The starting design is a 116-residue nanobody modelled against phage tail assembly chaperone G from Clostridium tagluense. Structures and outcomes alike are computed, with each effect judged by how a prediction model rates the interface and nothing measured in a lab.

Target: MKITLDFITGKDTEGEDIVIQKTFIAKVKSRSVRDAMTLISEVNFDNLTPSDLDKVVSFVTDVYGNKFTVDELYDGLGADLFMSTLTESVEGIINGVSSRLDTFPKE

Starting nanobody: QVQLQESGGGLVQPGGSLRLSCAASGDISGLVVMGWYRQSPGKQRELVATIASKSTTFHVYSVKGRFTISRENAKNAWYLQMNSLKPEDTGVYYCHALFLDVSQSWGQGTQVTVSS

A model of the two together, with the target as the first chain:
């Protein structure tokens, strides 16, 4: 599972932000799955509150091993892609559990 | 323990439609995600669609918009509406339940065959 974030590294000679992109890879752990289940059971994604949004962002940051901060996640995604990226990350963890061969019923 | 029972499979022509149903019985406490998976001959089981128990728009995952998952919480049931069926959709379709303790339940599977 991976995420690409924009980072501002300075300004050019015209005062515009210089942006680089960094891609992070996460390996989903059993704890990540348990935390995702808890998140989905507590949060109504149809009608998010600001505190629920913070929970989702903190969860995603932790899944990536805190290789970026919560602020870097908020700042590294455009507003138009922010919610879809967060929900896709949570969905990817949940859907990965059921698609693994080791969870498939043998009978 | 939870038991899942699929229905609605069968033989259908290309371009046709089917509606699969899944009924859950037993203790559904802690049910978080409901879904449909399929397995074609010689292939691994793949995700078709999921829906969260608490959100109507979260974990909706469908094959190219041709399939729609829905739920009826009063009946402890969820459905897969399959439209514009293609021969590639042929396979065994399993309903699936994922619980808060990360335990899973699977149906026995229902055959869907798309051929002329």
């Amino acid at each position: 599972m991976k995420i690409t974030l924009d980072f501002i590294t300075g300004k050019d000679t015209e005062g515009e932000d210089i942006v680089i992109q960094k891609t992070f890879i996460a390996k989903v752990k059993s704890r990540s799955v348990r935390d995702a289940m808890t998140l989905i059971s507590e949060v109504n994604f149809d009608n998010l509150t600001p505190s629920d949004l913070d929970k989702v962002v903190s969860f995603v940051t932790d899944v990536y091993g805190n290789k970026f901060t919560v602020d870097e996640l908020y700042d590294g995604l455009g507003a138009d892609l922010f919610m879809s990226t967060l929900t896709e990350s949570v969905e990817g963890i949940i859907n990965g559990v059921s698609s693994r061969l080791d969870t498939f019923p043998k009978e | 323990q939870v038991q899942l029972q699929e229905s609605g499979g069968g033989l259908v022509q290309p371009g046709g439609s089917l509606r699969l149903s899944c009924a859950a019985s037993g203790d559904i406490s802690g049910l978080v995600v409901m879904g449909w998976y399929r397995q074609s001959p010689g292939k691994q089981r793949e995700l078709v669609a999921t829906i969260a128990s608490k959100s109507t728009t979260f974990h909706v995952y469908s094959v190219k918009g041709r399939f729609t998952i829905s739920r009826e919480n009063a009946k402890n049931a969820w459905y897969l509406q399959m439209n514009s069926l293609k021969p590639e959709d042929t396979g065994v379709y399993y309903c699936h339940a994922l619980f808060l303790d990360v335990s899973q339940s699977w149906g026995q599977g229902t055959q869907v065959t798309v051929s002329s």

Numbering is sequential along each chain and follows no antibody scheme. The nanobody's CDR2 lies along a target loop, where Ser55 hydrogen-bonds to the backbone of target Phe45, and Thr56 and Thr57 bond to target Asp46. Binder Phe58 nestles among target Ile40, Phe45, Val90 and Glu91, and the backbone of binder His59 bonds to that glutamate. Val32 of CDR1 and Leu98 and Leu100 of CDR3 gather around target Met37, while the framework leans on the target from Asn95 to Pro105.

Every substitution is in the binder, and each variant is built on and compared with the baseline, the best design so far.

The first variant, K54R with H59Y, scores far below the baseline. Binder Lys54 only skims target residues Ile40 to Asn44, whereas His59 rests against target Glu91. Arginine keeps the charge and tyrosine keeps a ring, but both are larger. The variant cannot be placed reliably, so there are no new contacts to show which matters.

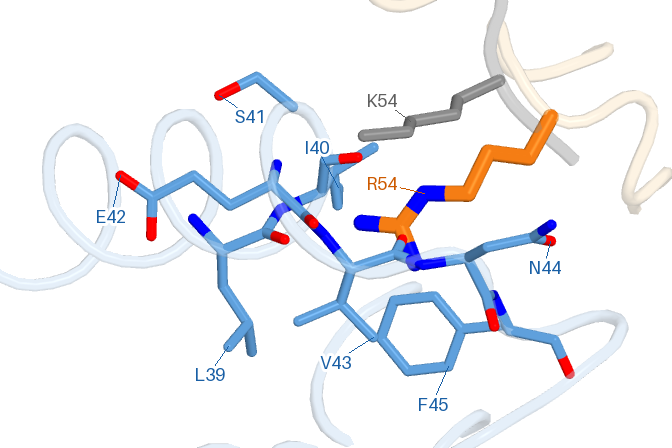
K54R near target Ile40 to Asn44, with the variant laid onto the earlier pose, the old side chain in gray, the new one in orange and target residues in blue. Each close-up shows one of several predicted models, with close polar atoms joined by dashes; only those that persist from model to model count as bonds in the text.

L100Q and V102Y together score below the baseline. In CDR3, Leu100 covers target Met37 and Val102 meets target Val33. A polar amide and a bulky ring may suit these nonpolar contacts less well, though the resulting pose is too uncertain to tell.

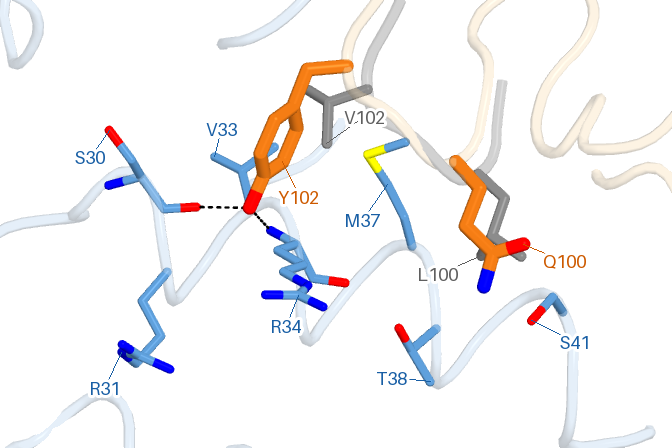
L100Q and V102Y with target Val33, Arg34 and Met37.

With V33Y and T56Y, the design again scores below the baseline. Binder Val33 of CDR1 just grazes target Ile94, and Thr56 bonds to target Asp46 through both side chain and backbone. Two tyrosines need much more room, so crowding is plausible, but no dependable pose emerges to confirm it.

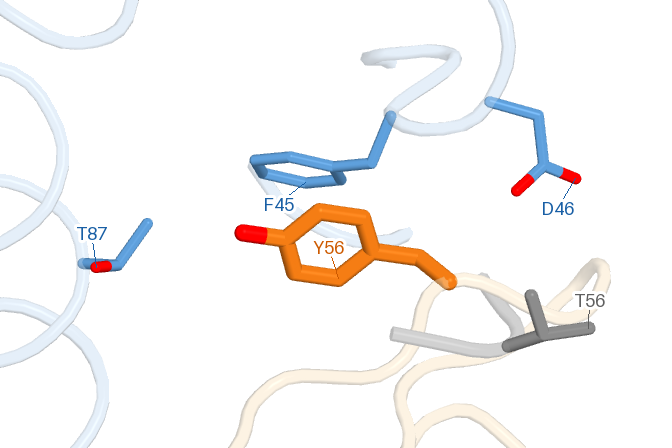
T56Y beside target Phe45, Asp46 and Thr87.

The pair T56Q and F58N scores below the baseline, with its placement unresolved. Glutamine can still form hydrogen bonds at binder position 56, though at a longer reach. Asparagine at 58 offers little to replace the ring lying among target Ile40, Phe45 and Val90, which is one likely cost.

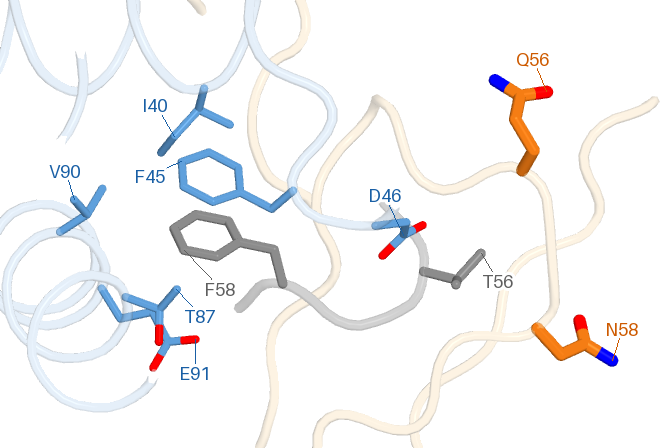
T56Q and F58N laid onto the earlier pose, near target Ile40, Phe45, Asp46 and Val90.

Combining T50D, H59F and L98Y gives a variant that scores far below the baseline. It adds a charge where binder Thr50 brushes target Asn95, removes the polar ring atoms of His59 beside target Glu91, and enlarges Leu98 against target Met37. With no trustworthy pose, the three effects cannot be separated.

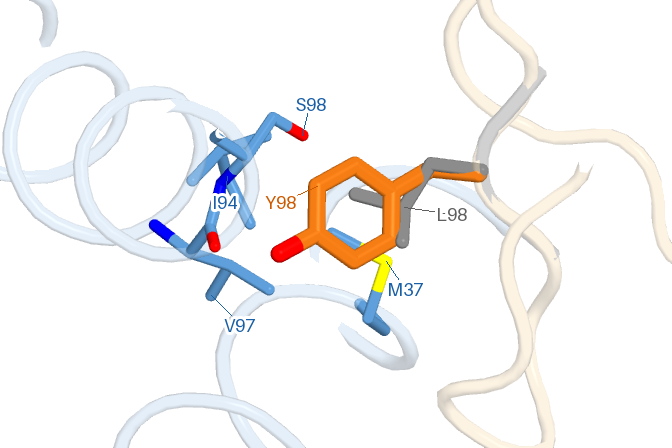
L98Y laid onto the earlier pose, near target Met37, Ile94, Val97 and Ser98.

T56D, L100M and Q104E score below the baseline and leave the binding mode uncertain. Aspartate replaces a binder threonine that bonds to target Asp46, so repulsion between like charges is a reasonable suspect. Methionine keeps position 100 nonpolar, and the binder's Gln104 has only glancing contact with target Val97, Ser98 and Thr103 to lose.

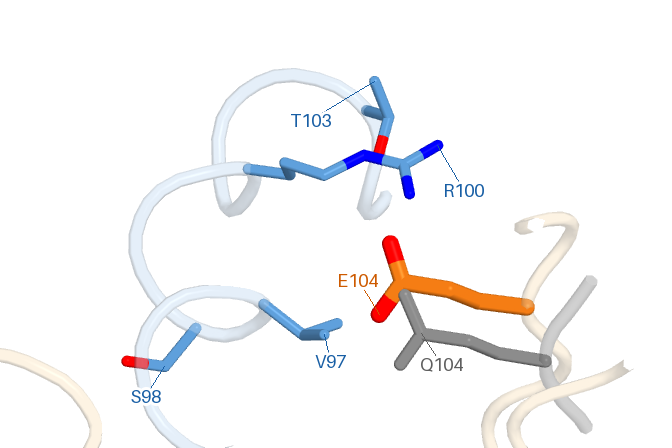
Q104E near target Val97, Ser98, Arg100 and Thr103.

Next come T57K and F58W, which score below the baseline. Lysine might seem a natural partner for target Asp46, but it gives up the short hydroxyl group with which binder Thr57 already bonds there. Tryptophan needs more space than Phe58 beside target Phe45 and Val90. Either could be a poor fit, and the model settles on no clear pose.

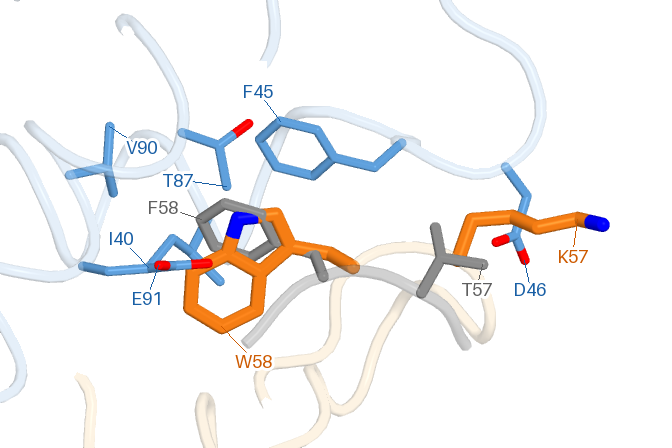
T57K and F58W with target Ile40, Phe45, Asp46 and Val90.

V32K with T56N scores above the baseline, and both are carried forward. The pose shifts. Binder Asn56 leaves the Asp46 contact made by threonine, bonding instead to the backbone of target Ser41 and Glu42 and lying against Val43 and Asn44. A short amide is well suited to the exposed backbone where a helix ends. Binder Lys32 gives up valine's contacts with target Met37 and Ile40 and only brushes Ser41.

Elsewhere, binder Val33 takes up target Ile40 as Phe58 releases it, Leu47 gains target Glu91 and Ile94, and Leu100 leaves target Met37. The new hydrogen bonds are an appealing explanation, but neither substitution is tested alone.

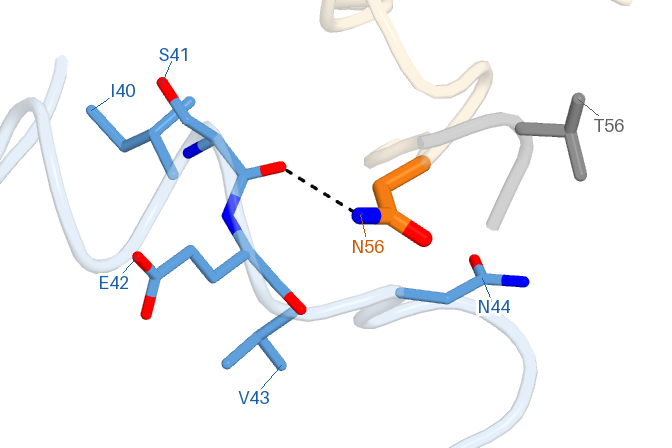
T56N with target Ser41, Glu42, Val43 and Asn44, the old binder laid onto the new pose.

Against this new baseline, T57I and F58Y score far below. Binder Thr57 now bonds to target Asn44 and Asp46 and pairs its backbone with Phe45 and Asp46, while Phe58 sits among target Phe45, Thr87, Val90, Glu91 and Ile94. Isoleucine removes a bonding hydroxyl, and tyrosine adds one in a largely nonpolar site. Both are plausible costs, though no reliable pose shows them.

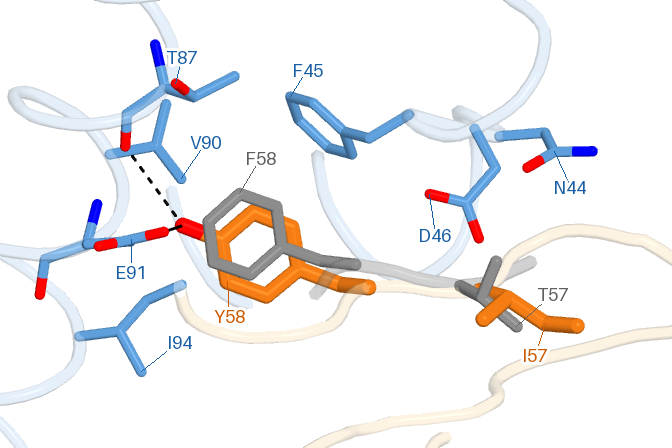
T57I and F58Y among target Asn44, Phe45, Asp46, Val90 and Ile94.

K32L, T57K and F99Y together score below the baseline. Binder Lys57 makes only faint contact with target Phe45 and Asp46, and threonine's hydrogen bonds are gone, as is the backbone bond from Phe58 to target Asp46. Binder Leu32 merely skims target Met37 and Ser41, and Tyr99 has no lasting contact. Despite some new packing on target Ile40 and Ser41, the loss of bonds to the loop seems the likeliest cause.

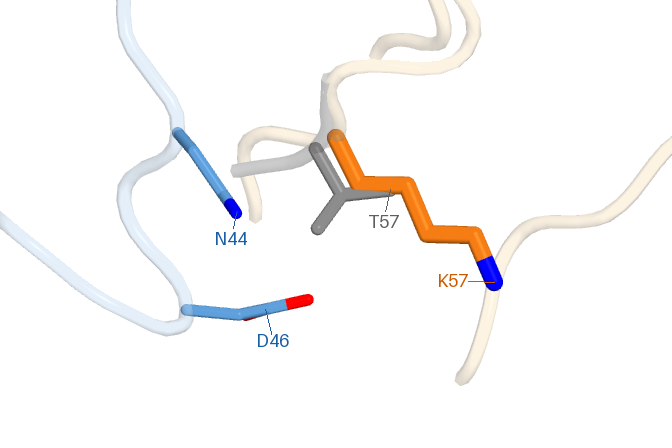
T57K beside target Asn44 and Asp46.

The trio T57S, F58E and L98P scores far below the baseline and cannot be positioned with confidence. Serine retains the hydroxyl at binder position 57, but glutamate puts a charge where Phe58 meets nonpolar side chains and target Glu91. Proline constrains the CDR3 backbone where Leu98 touches target Met37 and Val97. Those two look more disruptive, although that is chemical inference only.

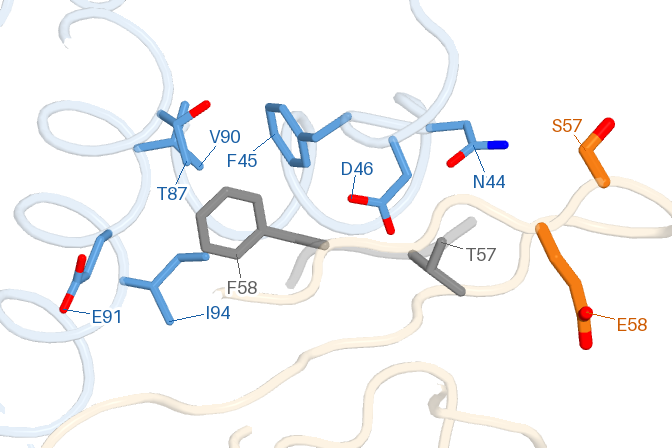
T57S and F58E laid onto the earlier pose, near target Asn44, Phe45, Asp46 and Glu91.

V33I and A52S score above the baseline and become part of it. Binder Ile33 keeps valine's contact with target Ile40 and, one carbon larger, also reaches Met37. In CDR2, Ser52 stays against target Ser41 as alanine does and adds a hydrogen bond to its backbone. A few contacts lapse, including the backbone bond from binder Thr57 to target Asn44. Each small addition matches the chemistry of its surroundings, and either or both may account for the gain.

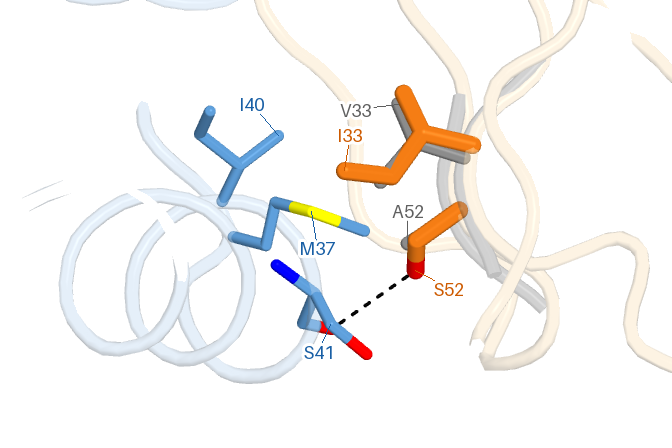
V33I and A52S with target Met37, Ile40 and Ser41.

S52D, F99W and V102P score far below the updated baseline. Binder Asp52 still touches target Ser41 but loses the backbone hydrogen bond, and binder Lys54 loses its salt bridge to target Glu42. A carboxylate cannot donate a hydrogen bond as serine does, and it may be unwelcome so near a glutamate. In CDR3, Trp99 finds no steady partner, and Pro102 keeps only a trace of valine's contact with target Arg34 and none with Leu101.

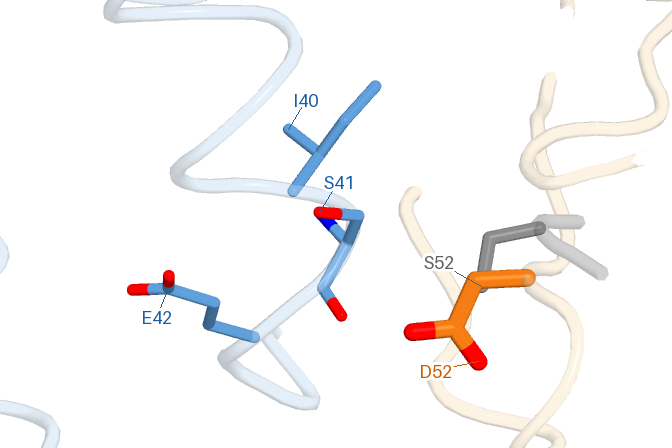
S52D near target Ile40, Ser41 and Glu42.

With N56V and F58I, the variant scores far below the baseline and has no well-defined pose. Valine's side chain cannot make the bonds from binder Asn56 to the backbone of target Ser41 and Glu42. Isoleucine keeps position 58 hydrophobic, but its branched shape may fill the space by target Phe45 less well than a flat ring.

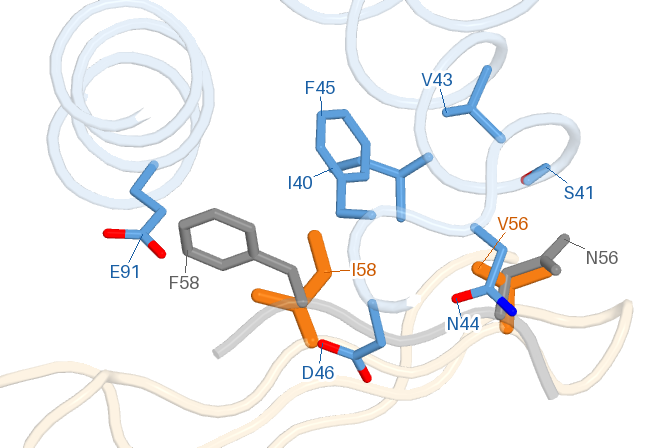
N56V and F58I with target Ser41, Asn44, Phe45 and Glu91.

H59Y paired with L100W scores below the baseline. By now binder His59 bonds to target Asp46 through both side chain and backbone, whereas Tyr59 simply rests against it. Binder Thr57 also loses its bond to target Asn44, though Lys32 gains one to target Thr38. Trp100 trades a slight contact with target Arg34 for one with Ser41. The thinner bonding along the loop probably outweighs these additions.

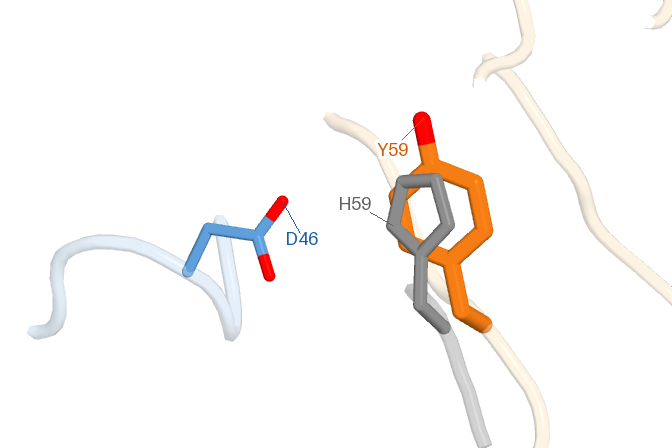
H59Y beside target Asp46.

F58R and F99V score far below the baseline, with no credible placement. Binder Phe99 hardly meets target Met37, so it has little direct contact to lose, though it could help shape CDR3. Arginine at 58 might pair with target Glu91, but it would also bring a charge among Phe45, Val90 and Ile94, which seems the greater liability.

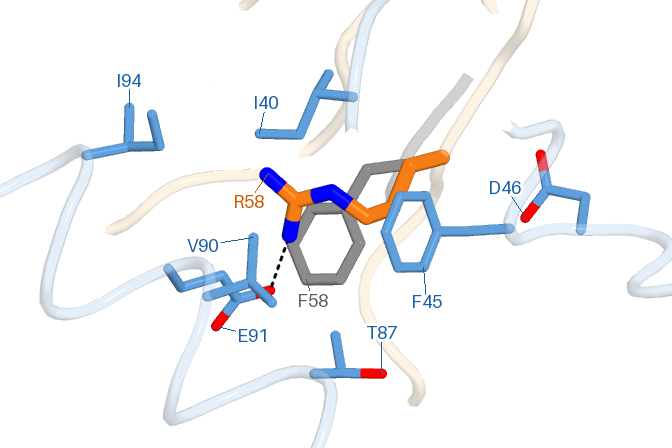
F58R among target Phe45, Thr87, Val90, Glu91 and Ile94.

The variant carrying I33D and K54T also scores far below the baseline. Aspartate puts a charge where binder Ile33 covers target Met37 and Ile40, and threonine cannot reproduce the salt bridge from Lys54 to target Glu42. Both go against the local chemistry, but the pose is too doubtful to apportion the loss.

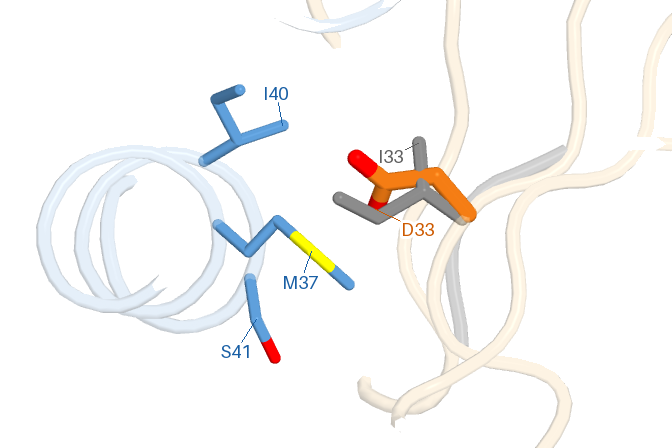
I33D laid onto the earlier pose, near target Met37, Ile40 and Ser41.

L100E, V102G and Q104S, all in CDR3, score above the baseline and are kept. Binder Glu100 and Gly102 have no steady contacts, giving up those with target Arg34 and Leu101. Ser104 loses glutamine's bond to the backbone of target Ser98 and only grazes Leu101. Elsewhere, binder Ile33 and Asn56 gain target Ser41 and Thr50 gains target Ile40, while Phe58 loses target Ile94 and its backbone bond to Asp46. The contacts do not explain the gain, since those same additions also appear in lower-scoring variants. A less bulky, more polar CDR3 may simply accommodate the pose better.

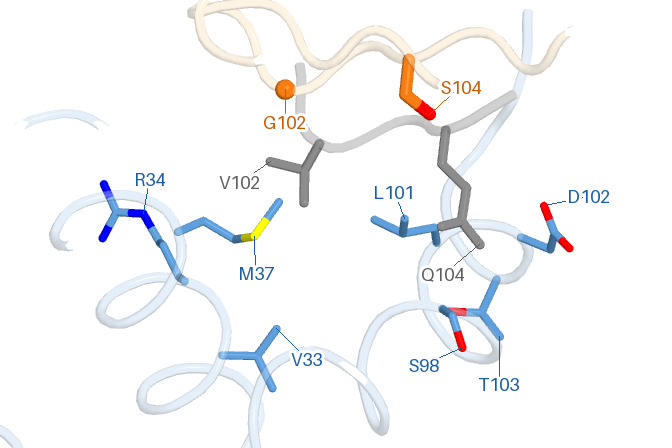
V102G and Q104S near target Arg34, Ser98, Leu101 and Asp102.

This variant is the best overall. It carries V32K, V33I, A52S, T56N, L100E, V102G and Q104S, scores far above the starting design, and has a confidently predicted interface.

Final nanobody: QVQLQESGGGLVQPGGSLRLSCAASGDISGLKIMGWYRQSPGKQRELVATISSKSNTFHVYSVKGRFTISRENAKNAWYLQMNSLKPEDTGVYYCHALFEDGSSSWGQGTQVTVSS

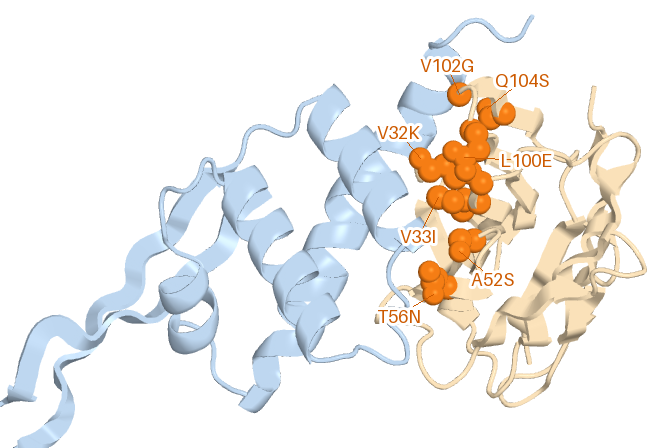
The whole final complex, with the target in pale blue, the binder in pale orange and the side chains that differ from the start as orange spheres.

The predictions favor a binder whose CDR2 follows the target from Ser41 to Asp46 with closely fitted polar groups. Binder Ser52 and Asn56 bond to the target backbone, Lys54 pairs with target Glu42, Thr57 bonds to target Asn44, Phe45 and Asp46, and His59 also holds Asp46. Two largely hydrophobic contacts flank this network: binder Ile33 against target Met37 and Ile40, with Leu98 also on Met37, and binder Phe58 among target Ile40, Phe45, Thr87, Val90 and Glu91. Binder Lys32 adds a bond to target Thr38, and framework residues Tyr37, Leu47, Val60, Tyr61 and Trp106 support the interface along the target from Ser84 to Asp102. Binder positions 100, 102 and 104 appear to need little contact, and the favored combination there is polar or small.

The predictions disfavor replacing Phe58, even with another aromatic residue, and exchanging Thr57 or His59. They also argue against acidic side chains at binder positions 33, 52 and 56, and against extra aromatic bulk in CDR3. Because every variant combines substitutions, these are patterns across variants, and no single residue's contribution is isolated. What the predictions favor for this target is short hydrogen-bonding side chains along its loop, with snug nonpolar ones on the neighboring helices.